# Mutating a minibinder against a bacterial HAD family hydrolase

Our target was a bacterial HAD family hydrolase, with this sequence: MLRAIFFDAAGTLFDAREPVGHTYARIARKHGLDATDEAVTEGFRRAFASSGGLAFGPGREAAELRRLERGWWREVVKQSFIGLGEFDDFDAFFDELFAYFAEPAHWEPIPEAPHVLSRLRHSGLKLGVISNFDYRLYRILEGLGLDSYFDTITISSEAGFAKPAGEVFALAMERLGVEGSEAAHVGDSEHMDFAGARKAGMAAVLIQPATGPLQVDGREGRIPSLASIIDVVQVLRSA

The minibinder started out as: MKKRIMNSKEFIQELKNPPSYKNWKLIKGLKEIYKNIESLEEREEATEQFLKDMKKKFSKEDISIIDDYEESLKELKKRRQ

Predicted structure:
């Protein structure tokens, strides 16, 4: 019997207000590097894909963890601009960029998220977040008015393991006292969310905007938008 | 007397710098108490019980901030008498 639903954060519950590569390029120009949105977007995609997961193993002290989280992003951002020019002062650029994405004002909730989350809570489900993210997520969720819907928030940096590793899913389920047979994970990444959740024994729902009508096969679902999760839950509960 | 007295607003602000799962759970519980209980006396009782329960879940290193706040609550109660 389904007792809990876990959600990815960025791309599922909220998005950046503008494309990340556009923001990177715009702020980079303030710091002496002029590159196109397209070049910066591609640089970011390559840098992010080649980086390890945003996780550093368990048992880190808070101050050390903060340093590791910042350092991880500093390296990704530095690699994003290889071959695109030079900054007047890269660390001044990075400081502004890191602070920019810490502000809730620069993110926006997926429009249907508050209503969907409220409906699921009223149906008696426990709700959680599982995200490959750093400490800034707490402030973002609070500022967007979304954190109050959740019974738990599990982020990869703090957990010590990143999706699709089973450990981060297991920790999230332990925090809610549920087993994989009682849980579903909803996200927009085939590899990180869908495959990771299934391997951890959870039902998995993939958000794919081009999907037609709701598709559910056993404990796997594919939906065009977050709004469709209500219908998927009804199917999963009857199974 | 090494530590300043913290009210609930100040304590919540300390918990946000830096945020963590433990601190998020503390903030969430305190907000629910204040949302659902209007009586000062009942809020204090609920808060004391909540903090005691949370200390059972955390390591000794993690509970020092809770101990500091509990001392602040005792001092603030004394000042109201």
């Amino acid at each position: 019997m389904l007792r809990a639903i876990f959600f990815d954060a960025a791309g599922t519950l909220f998005d950046a207000r503008e494309p990340v590569g556009h923001t990177y390029a715009r702020i980079a120009r303030k710091h002496g590097l002029d590159a196109t949105d397209e070049a910066v977007t591609e640089g970011f995609r390559r840098a992010f894909a080649s980086s390890g997961g945003l996780a550093f193993g368990p048992g880190r002290e808070a101050a050390e963890l903060r340093r590791l989280e910042r350092g991880w992003w500093r390296e990704v951002v530095k690699q994003s601009f290889i071959g695109l020019g030079e900054f007047d002062d890269f660390d001044a650029f990075f400081d502004e960029l890191f602070a920019y994405f810490a502000e809730p004002a620069h993110w926006e909730p997926i429009p249907e998220a508050p209503h969907v989350l409220s409906r699921l809570r009223h149906s008696g489900l426990k709700l959680g977040v599982i995200s490959n993210f750093d400490y800034r997520l707490y402030r973002i969720l609070e500022g967007l008015g979304l954190d109050s819907y959740f019974d738990t928030i599990t982020i990869s940096s703090e957990a010590g393991f990143a999706k699709p590793a089973g450990e981060v899913f297991a920790l999230a389920m332990e925090r809610l006292g549920v087993e994989g047979s009682e849980a579903a994970h909803v996200g927009d990444s085939e590899h990180m969310d869908f495959a990771g959740a299934r391997k951890a024994g959870m039902a998995a729902v993939l958000i794919q905007p081009a999907t037609g009508p709701l598709q559910v096969d056993g404990r796997e679902g594919r939906i065009p938008s977050l709004a469709s999760i209500i219908d998927v839950v009804q199917v999963l509960r009857s199974a | 007397m090494k530590k300043r007295i913290m009210n609930s607003k100040e304590f919540i602000q300390e918990l946000k710098n830096p945020p963590s799962y433990k601190n998020w759970k503390l903030i969430k519980g305190l907000k629910e108490i204040y949302k659902n209980i209007e009586s000062l006396e009942e809020r204090e009782e609920a808060t004391e019980q909540f903090l005691k329960d949370m200390k059972k879940k955390f390591s000794k290193e993690d509970i020092s901030i809770i101990d500091d706040y509990e001392e602040s609550l005792k001092e603030l109660k004394k000042r109201r008498q």

Everything we say here about binding, structures and outcomes alike, came from computational prediction rather than measurement.

## Step 1: N17D

We began in the binder's first helix with N17D, and the prediction was that, should it be adopted, the target would be held more tightly. Neither asparagine nor aspartate made a steady contact with the target, and elsewhere the binder's W24 stopped resting against target F150. The mutation added a negative charge, but the contacts did not explain the gain. N17D was kept, and this design became the reference, meaning the best so far, on which the next mutation was made.

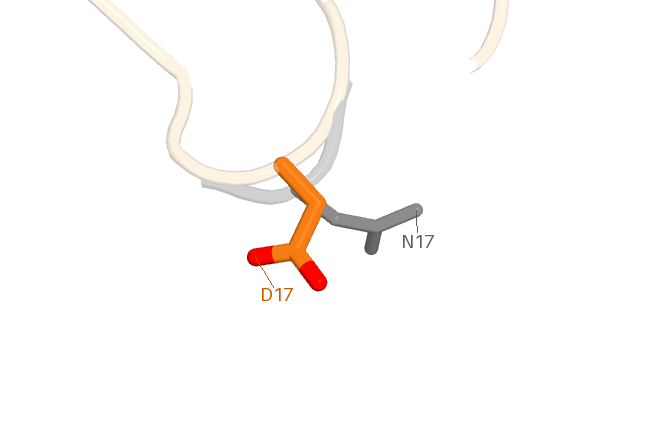
N17D, with the old side chain gray and the new one orange; target residues, blue in these close-ups, were too distant to be drawn here. Only one of the repeated predictions is pictured each time, with dashes for its possible hydrogen bonds; only those that persist from model to model count as bonds in the text.

## Step 2: S20T

Next came S20T, in the loop between the binder's first and second helices. Against the target, this form was predicted to perform far worse than the reference. Serine had only brushed target Y138 and E158, yet with threonine the binder could not be placed with confidence. Threonine keeps the hydroxyl and adds a methyl group near the backbone, so perhaps the loop had little room to spare.

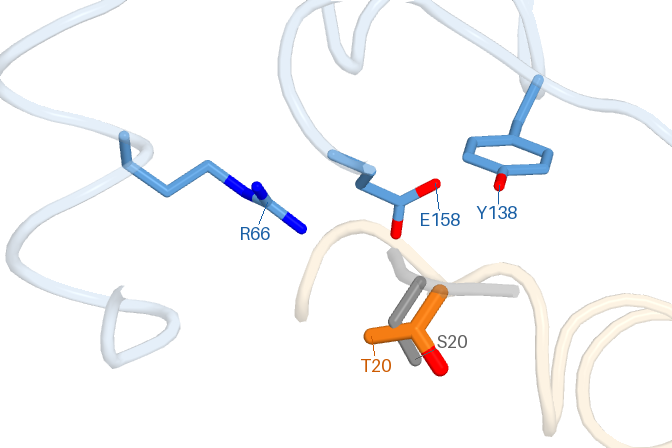
S20T, with target residues R66, Y138 and E158.

## Step 3: S20V

After S20V, at the same loop position, the binder was expected to hold on to the target far more loosely than the reference did. The light touch on target Y138 and E158 gave way to an uncertain placement of the whole binder. Valine is branched like threonine but has no hydroxyl, so their shared bulk looked like a plausible culprit.

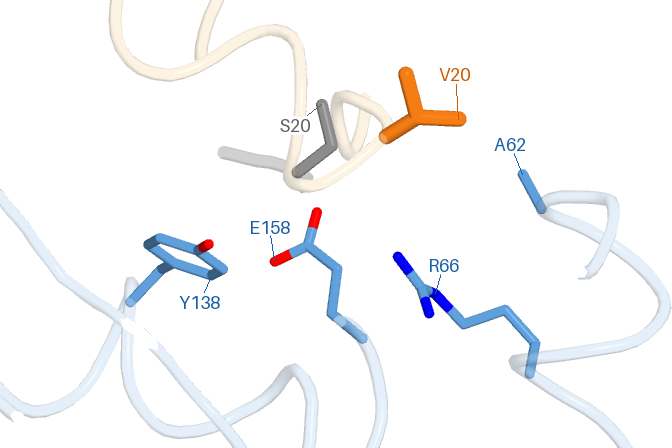
S20V laid onto the reference pose, with target A62, R66, Y138 and E158.

## Step 4: K28Y

Now to the binder's second helix. Were K28Y adopted, the prediction ran, the target would be held far more weakly. Lysine had donated a hydrogen bond to the backbone of target F150. Tyrosine instead hydrogen-bonded to target D147 and lay against D147 and S148, while the binder's W24 regained its contact with target F150. Notice that these new contacts apparently could not make up for what the flexible, positively charged lysine had offered.

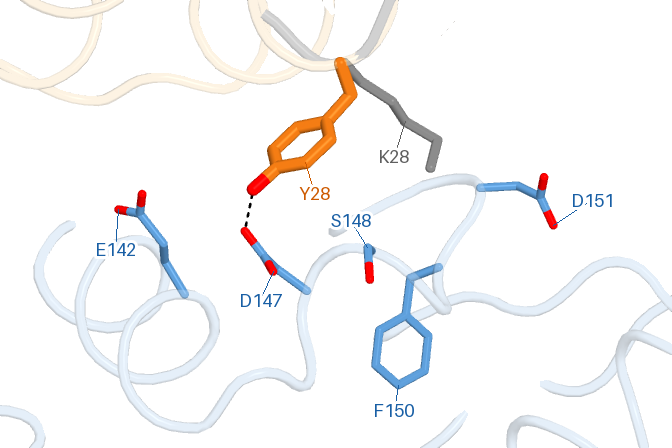
K28Y, with target E142, D147, S148, F150 and D151.

## Step 5: P19F

Back in the binder's loop, the P19F form performed far worse against the target than the reference in the predictions. Proline had nestled against target Y135 and Y138. Phenylalanine kept Y138 but exchanged Y135 for target R139, and the binder's W24 picked up a hydrogen bond to target D147. Proline both restrains a backbone and sits well on aromatic rings, and the larger, freer phenylalanine may have given up those advantages.

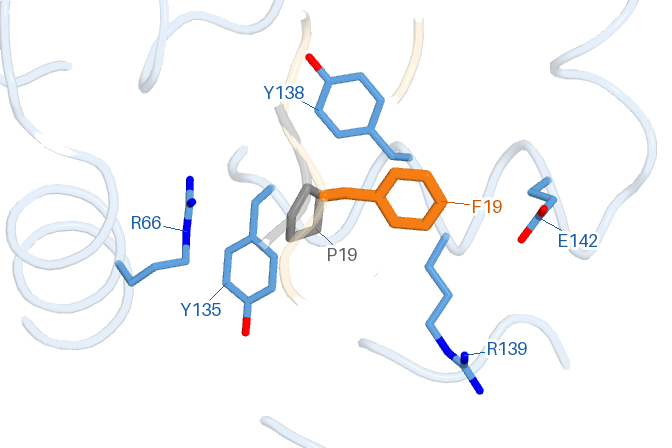
P19F, with target R66, Y135, Y138, R139 and E142.

## Step 6: S20E

After S20E put an acid in the loop, the binder's modelled grip was far looser than that of the reference. No reliable bound arrangement emerged. Serine had grazed target Y138 and E158, so you might suspect repulsion between the two glutamates. That could have contributed, but the neutral replacements had also fared badly, which made size the more general explanation.

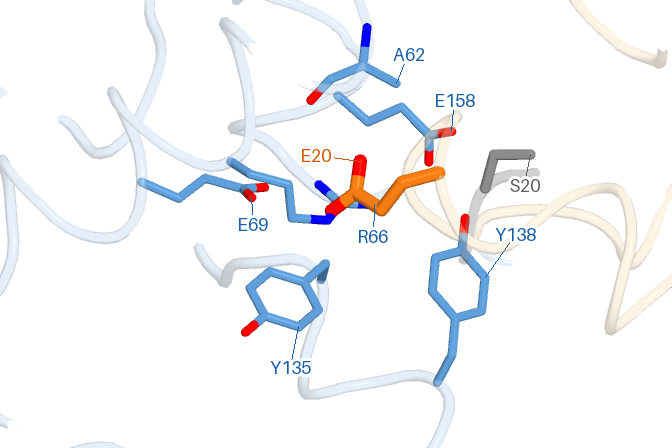
S20E superimposed on the reference pose, with target A62, R66, E69, Y135, Y138 and E158.

## Step 7: Y21D

With Y21D, at the start of the binder's second helix, the target was expected to be held far more weakly. Consider what this tyrosine had been doing. It made backbone hydrogen bonds with target Y138 and E158, hydrogen-bonded to target T152, and pressed against target T152, I153 and R175. With aspartate, the prediction settled on no trustworthy complex. A short, charged side chain presumably could not cover the surface that the ring and its hydroxyl had reached.

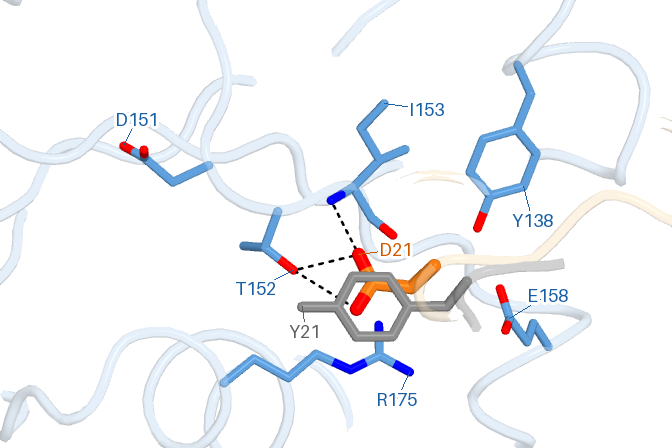
Y21D, with target Y138, D151, T152, I153, E158 and R175.

## Step 8: K31A

Farther along that helix came K31A, a form computed to perform far worse against the target than the reference. Lysine had formed a salt bridge with target E142, and with alanine the binder's position became uncertain. Alanine has neither the reach nor the charge for such a pairing, so a reasonable inference was that positive charge helped beside this acidic part of the target.

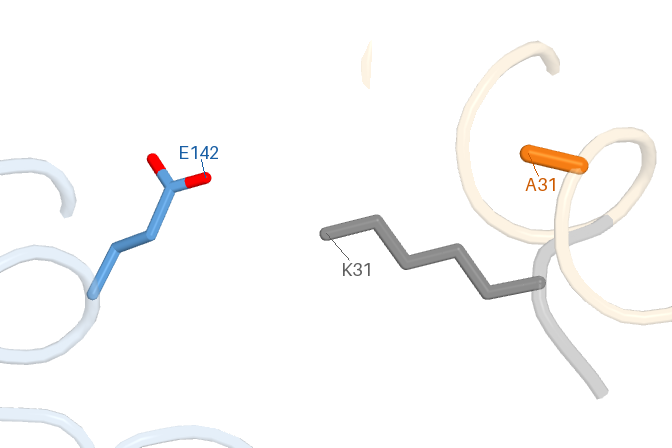
K31A laid onto the reference pose, with target E142.

## Step 9: W24L

After W24L, also in the second helix, the binder was predicted to hold on far more loosely than the reference did. Tryptophan had spread across target Y138, D151, T152 and I153, whereas the leucine variant could not be docked convincingly. Leucine is hydrophobic too, which suggested that this patch called for the broad, flat surface of the indole ring.

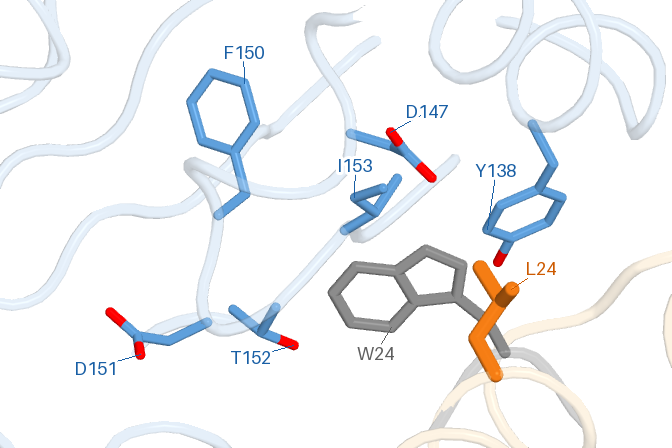
W24L, with target Y138, D147, F150, D151, T152 and I153.

## Step 10: K28F

Should K28F be adopted in the second helix, the computation said, the target would be held far more weakly. Phenylalanine's side chain could not replace lysine's hydrogen bond to the backbone of target F150, and no dependable complex was found. Both aromatic replacements had now lost ground, consistent with a need for lysine's charged amino group, or with a poor fit for rings.

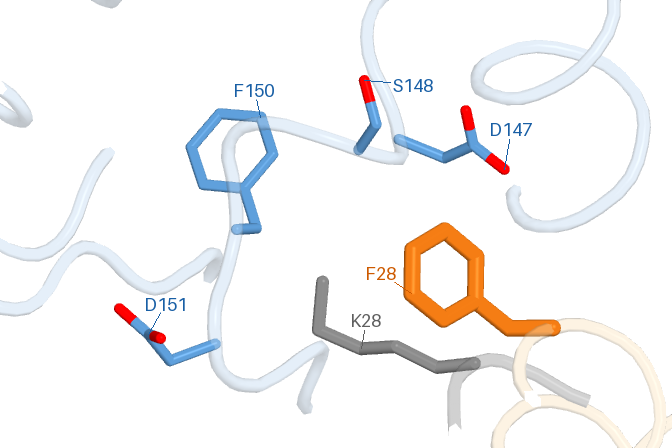
K28F, with target D147, S148, F150 and D151.

## Step 11: Y21V

At the head of the same helix, the Y21V form was predicted to perform far worse than the reference. Tyrosine had lain against target T152, I153 and R175 and hydrogen-bonded to T152, while valine left the binder without a clear seat. Since a small acid and a small hydrophobic residue had both fallen short, the loss of the long aromatic side chain seemed the likely common cause.

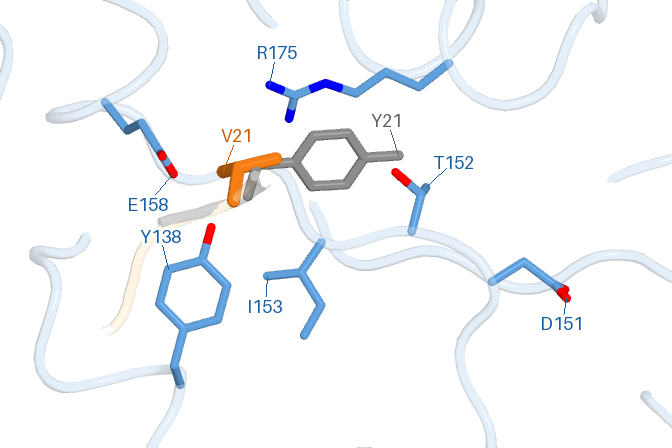
Y21V superimposed on the reference pose, with target Y138, D151, T152, I153, E158 and R175.

## Step 12: P19V

After P19V, in the loop, the modelled binder held the target more loosely than the reference did, though the drop was milder than with phenylalanine. Valine touched target Y135 and Y138 just as proline had, so the contacts alone did not explain it. A compact side chain may have preserved the fit while sacrificing proline's restraint on the backbone.

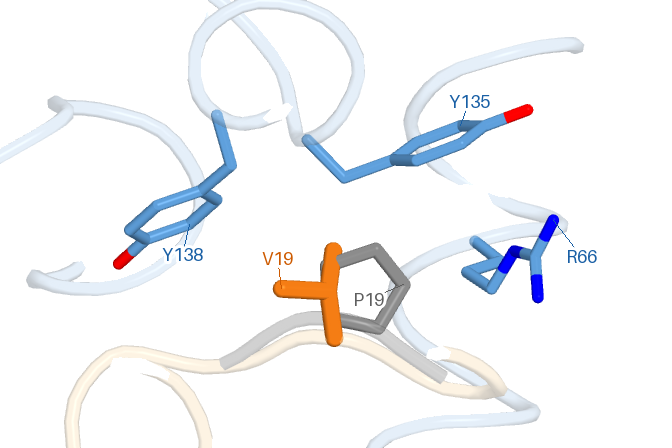
P19V, with target R66, Y135 and Y138.

## Step 13: S20L

Were the neighbouring loop mutation S20L adopted, the target would, by prediction, be held far more weakly. Where serine had sat lightly beside target Y138 and E158, leucine yielded no credible binding geometry. Leucine branches farther from the backbone than threonine or valine, so the trouble appeared to go beyond where the branch lay.

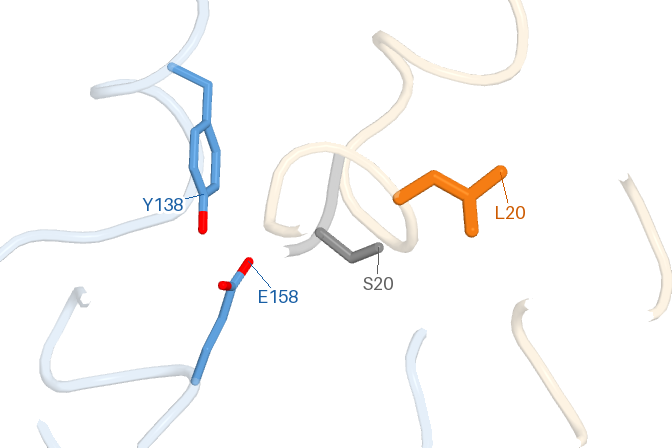
S20L, with target Y138 and E158.

## Step 14: S20K

Then S20K placed a positive charge in the loop, and this form's computed performance was far worse than that of the reference. Serine had lain near target Y138 and E158, and lysine might in principle have paired with that glutamate, but the binder's placement was unresolved. Polar, hydrophobic, acidic and basic replacements had all done poorly here, and every one was larger than serine.

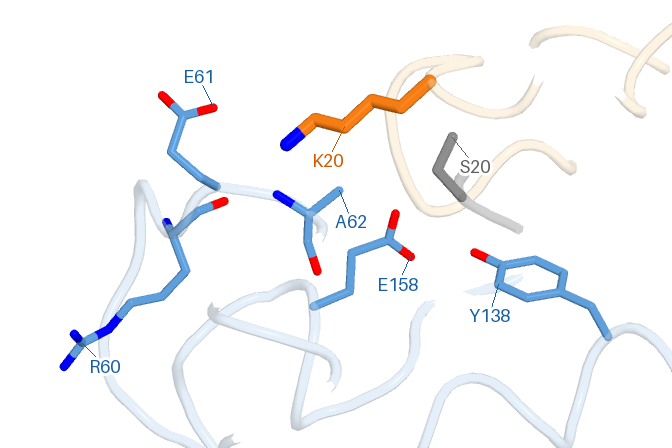
S20K laid onto the reference pose, with target R60, E61, A62, Y138 and E158.

## Step 15: P18N

After P18N, at the beginning of the loop, the binder was predicted to hold on to the target more tightly than the reference did. Proline had skimmed target A62 and R66, and asparagine skimmed only R66. The salt bridge from binder K31 to target E142 also disappeared, so that pairing alone could hardly explain the K31A result. The contacts did not account for this gain, although a more flexible loop was one possibility. P18N joined N17D in the new reference.

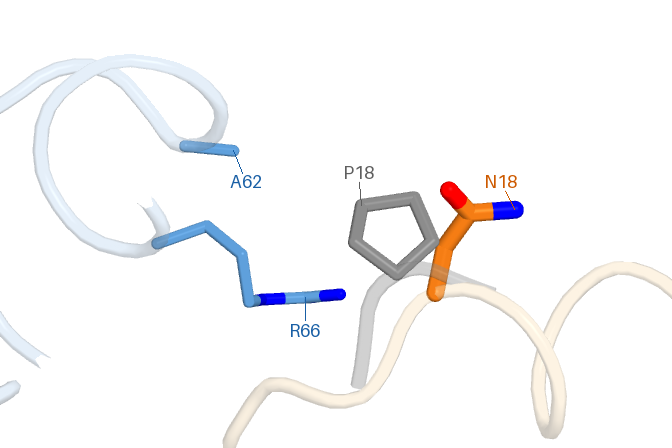
P18N, with target A62 and R66.

## Step 16: W24V

With W24V in the second helix, the expectation from the model was that the target would be held far more weakly. In this reference, tryptophan covered target Y138, F150, D151, T152 and I153, of which valine reached only Y138. Binder Y21 also lost its packing against target T152, and binder K25 its hydrogen bond to the backbone of target D151. A new backbone hydrogen bond from binder P19 to target R66 did not compensate. The large ring seemed to help seat its neighbours as well.

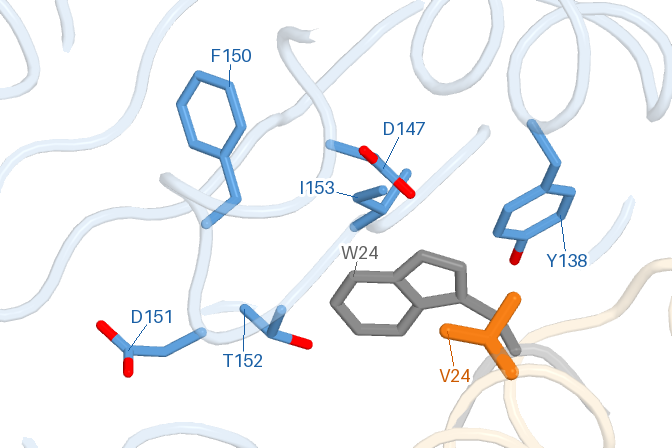
W24V, with target Y138, D147, F150, D151, T152 and I153.

## Step 17: S20L

S20L then came up again, now in the loop carrying P18N. Against the target, this form was predicted to perform far worse than the reference. This time there was a complex to inspect: serine's glancing contact with target Y138 and E158 became leucine packing against target A62 and E158, and binder K31 recovered its salt bridge with target E142. The added contacts did not explain the loss, but it fitted the idea that the loop needed a small residue here.

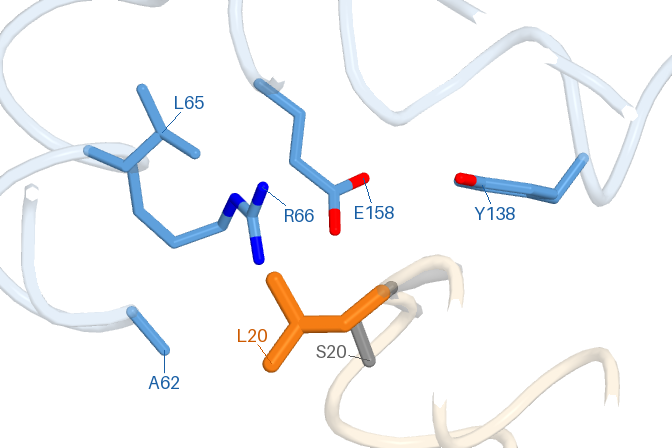
S20L, with target A62, L65, R66, Y138 and E158.

## Step 18: K25Q

After K25Q, in the second helix, the binder was expected to hold on more tightly than the reference did. Glutamine kept the hydrogen bond that lysine had made to the backbone of target D151, so a neutral amide could serve in that role. Elsewhere, binder P19 gained a backbone hydrogen bond to target R66. That may have helped, although the same bond had not rescued W24V. K25Q was carried forward.

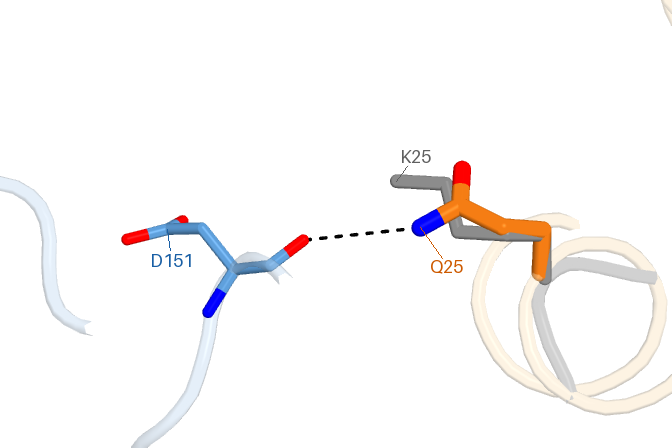
K25Q, with target D151.

## The resulting design

The best design overall combined N17D, P18N and K25Q. It was predicted to bind far better than the starting design, and its interface was modelled with confidence.

Its sequence was: MKKRIMNSKEFIQELKDNPSYKNWQLIKGLKEIYKNIESLEEREEATEQFLKDMKKKFSKEDISIIDDYEESLKELKKRRQ

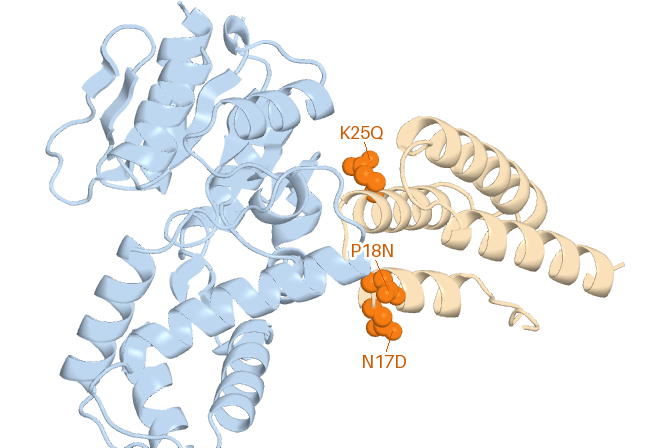
The whole final complex, with the target pale blue, the binder pale orange, and the side chains changed by N17D, P18N and K25Q as orange spheres.

## What this target wants from a binder

So what did the predictions favor? Above all, they favored large aromatics on the binder's second helix: tyrosine at 21, packing against target T152 and R175 and hydrogen-bonding with target Y138, T152 and E158, and tryptophan at 24, spanning target Y138 and D151 through I153. In the binder's loop, they favored proline at 19, against target Y135 and Y138, and a small serine at 20.

Around that core, they favored hydrogen-bond donors facing the target's backbone, with binder Q25 reaching target D151 and binder K28 reaching target F150. Binder K16 formed a salt bridge with target E142 in the starting and final designs, though it was never mutated. Lysine was preferred to alanine at binder position 31, even though its salt bridge did not persist. Aspartate at 17 and asparagine at 18 helped while making little or no contact.

The predictions argued against shrinking binder positions 21 or 24, enlarging 20, replacing the proline at 19, or putting an aromatic ring at 28. New contacts alone were a poor guide, and the predicted gains came from changing residues beside the core while leaving the core intact.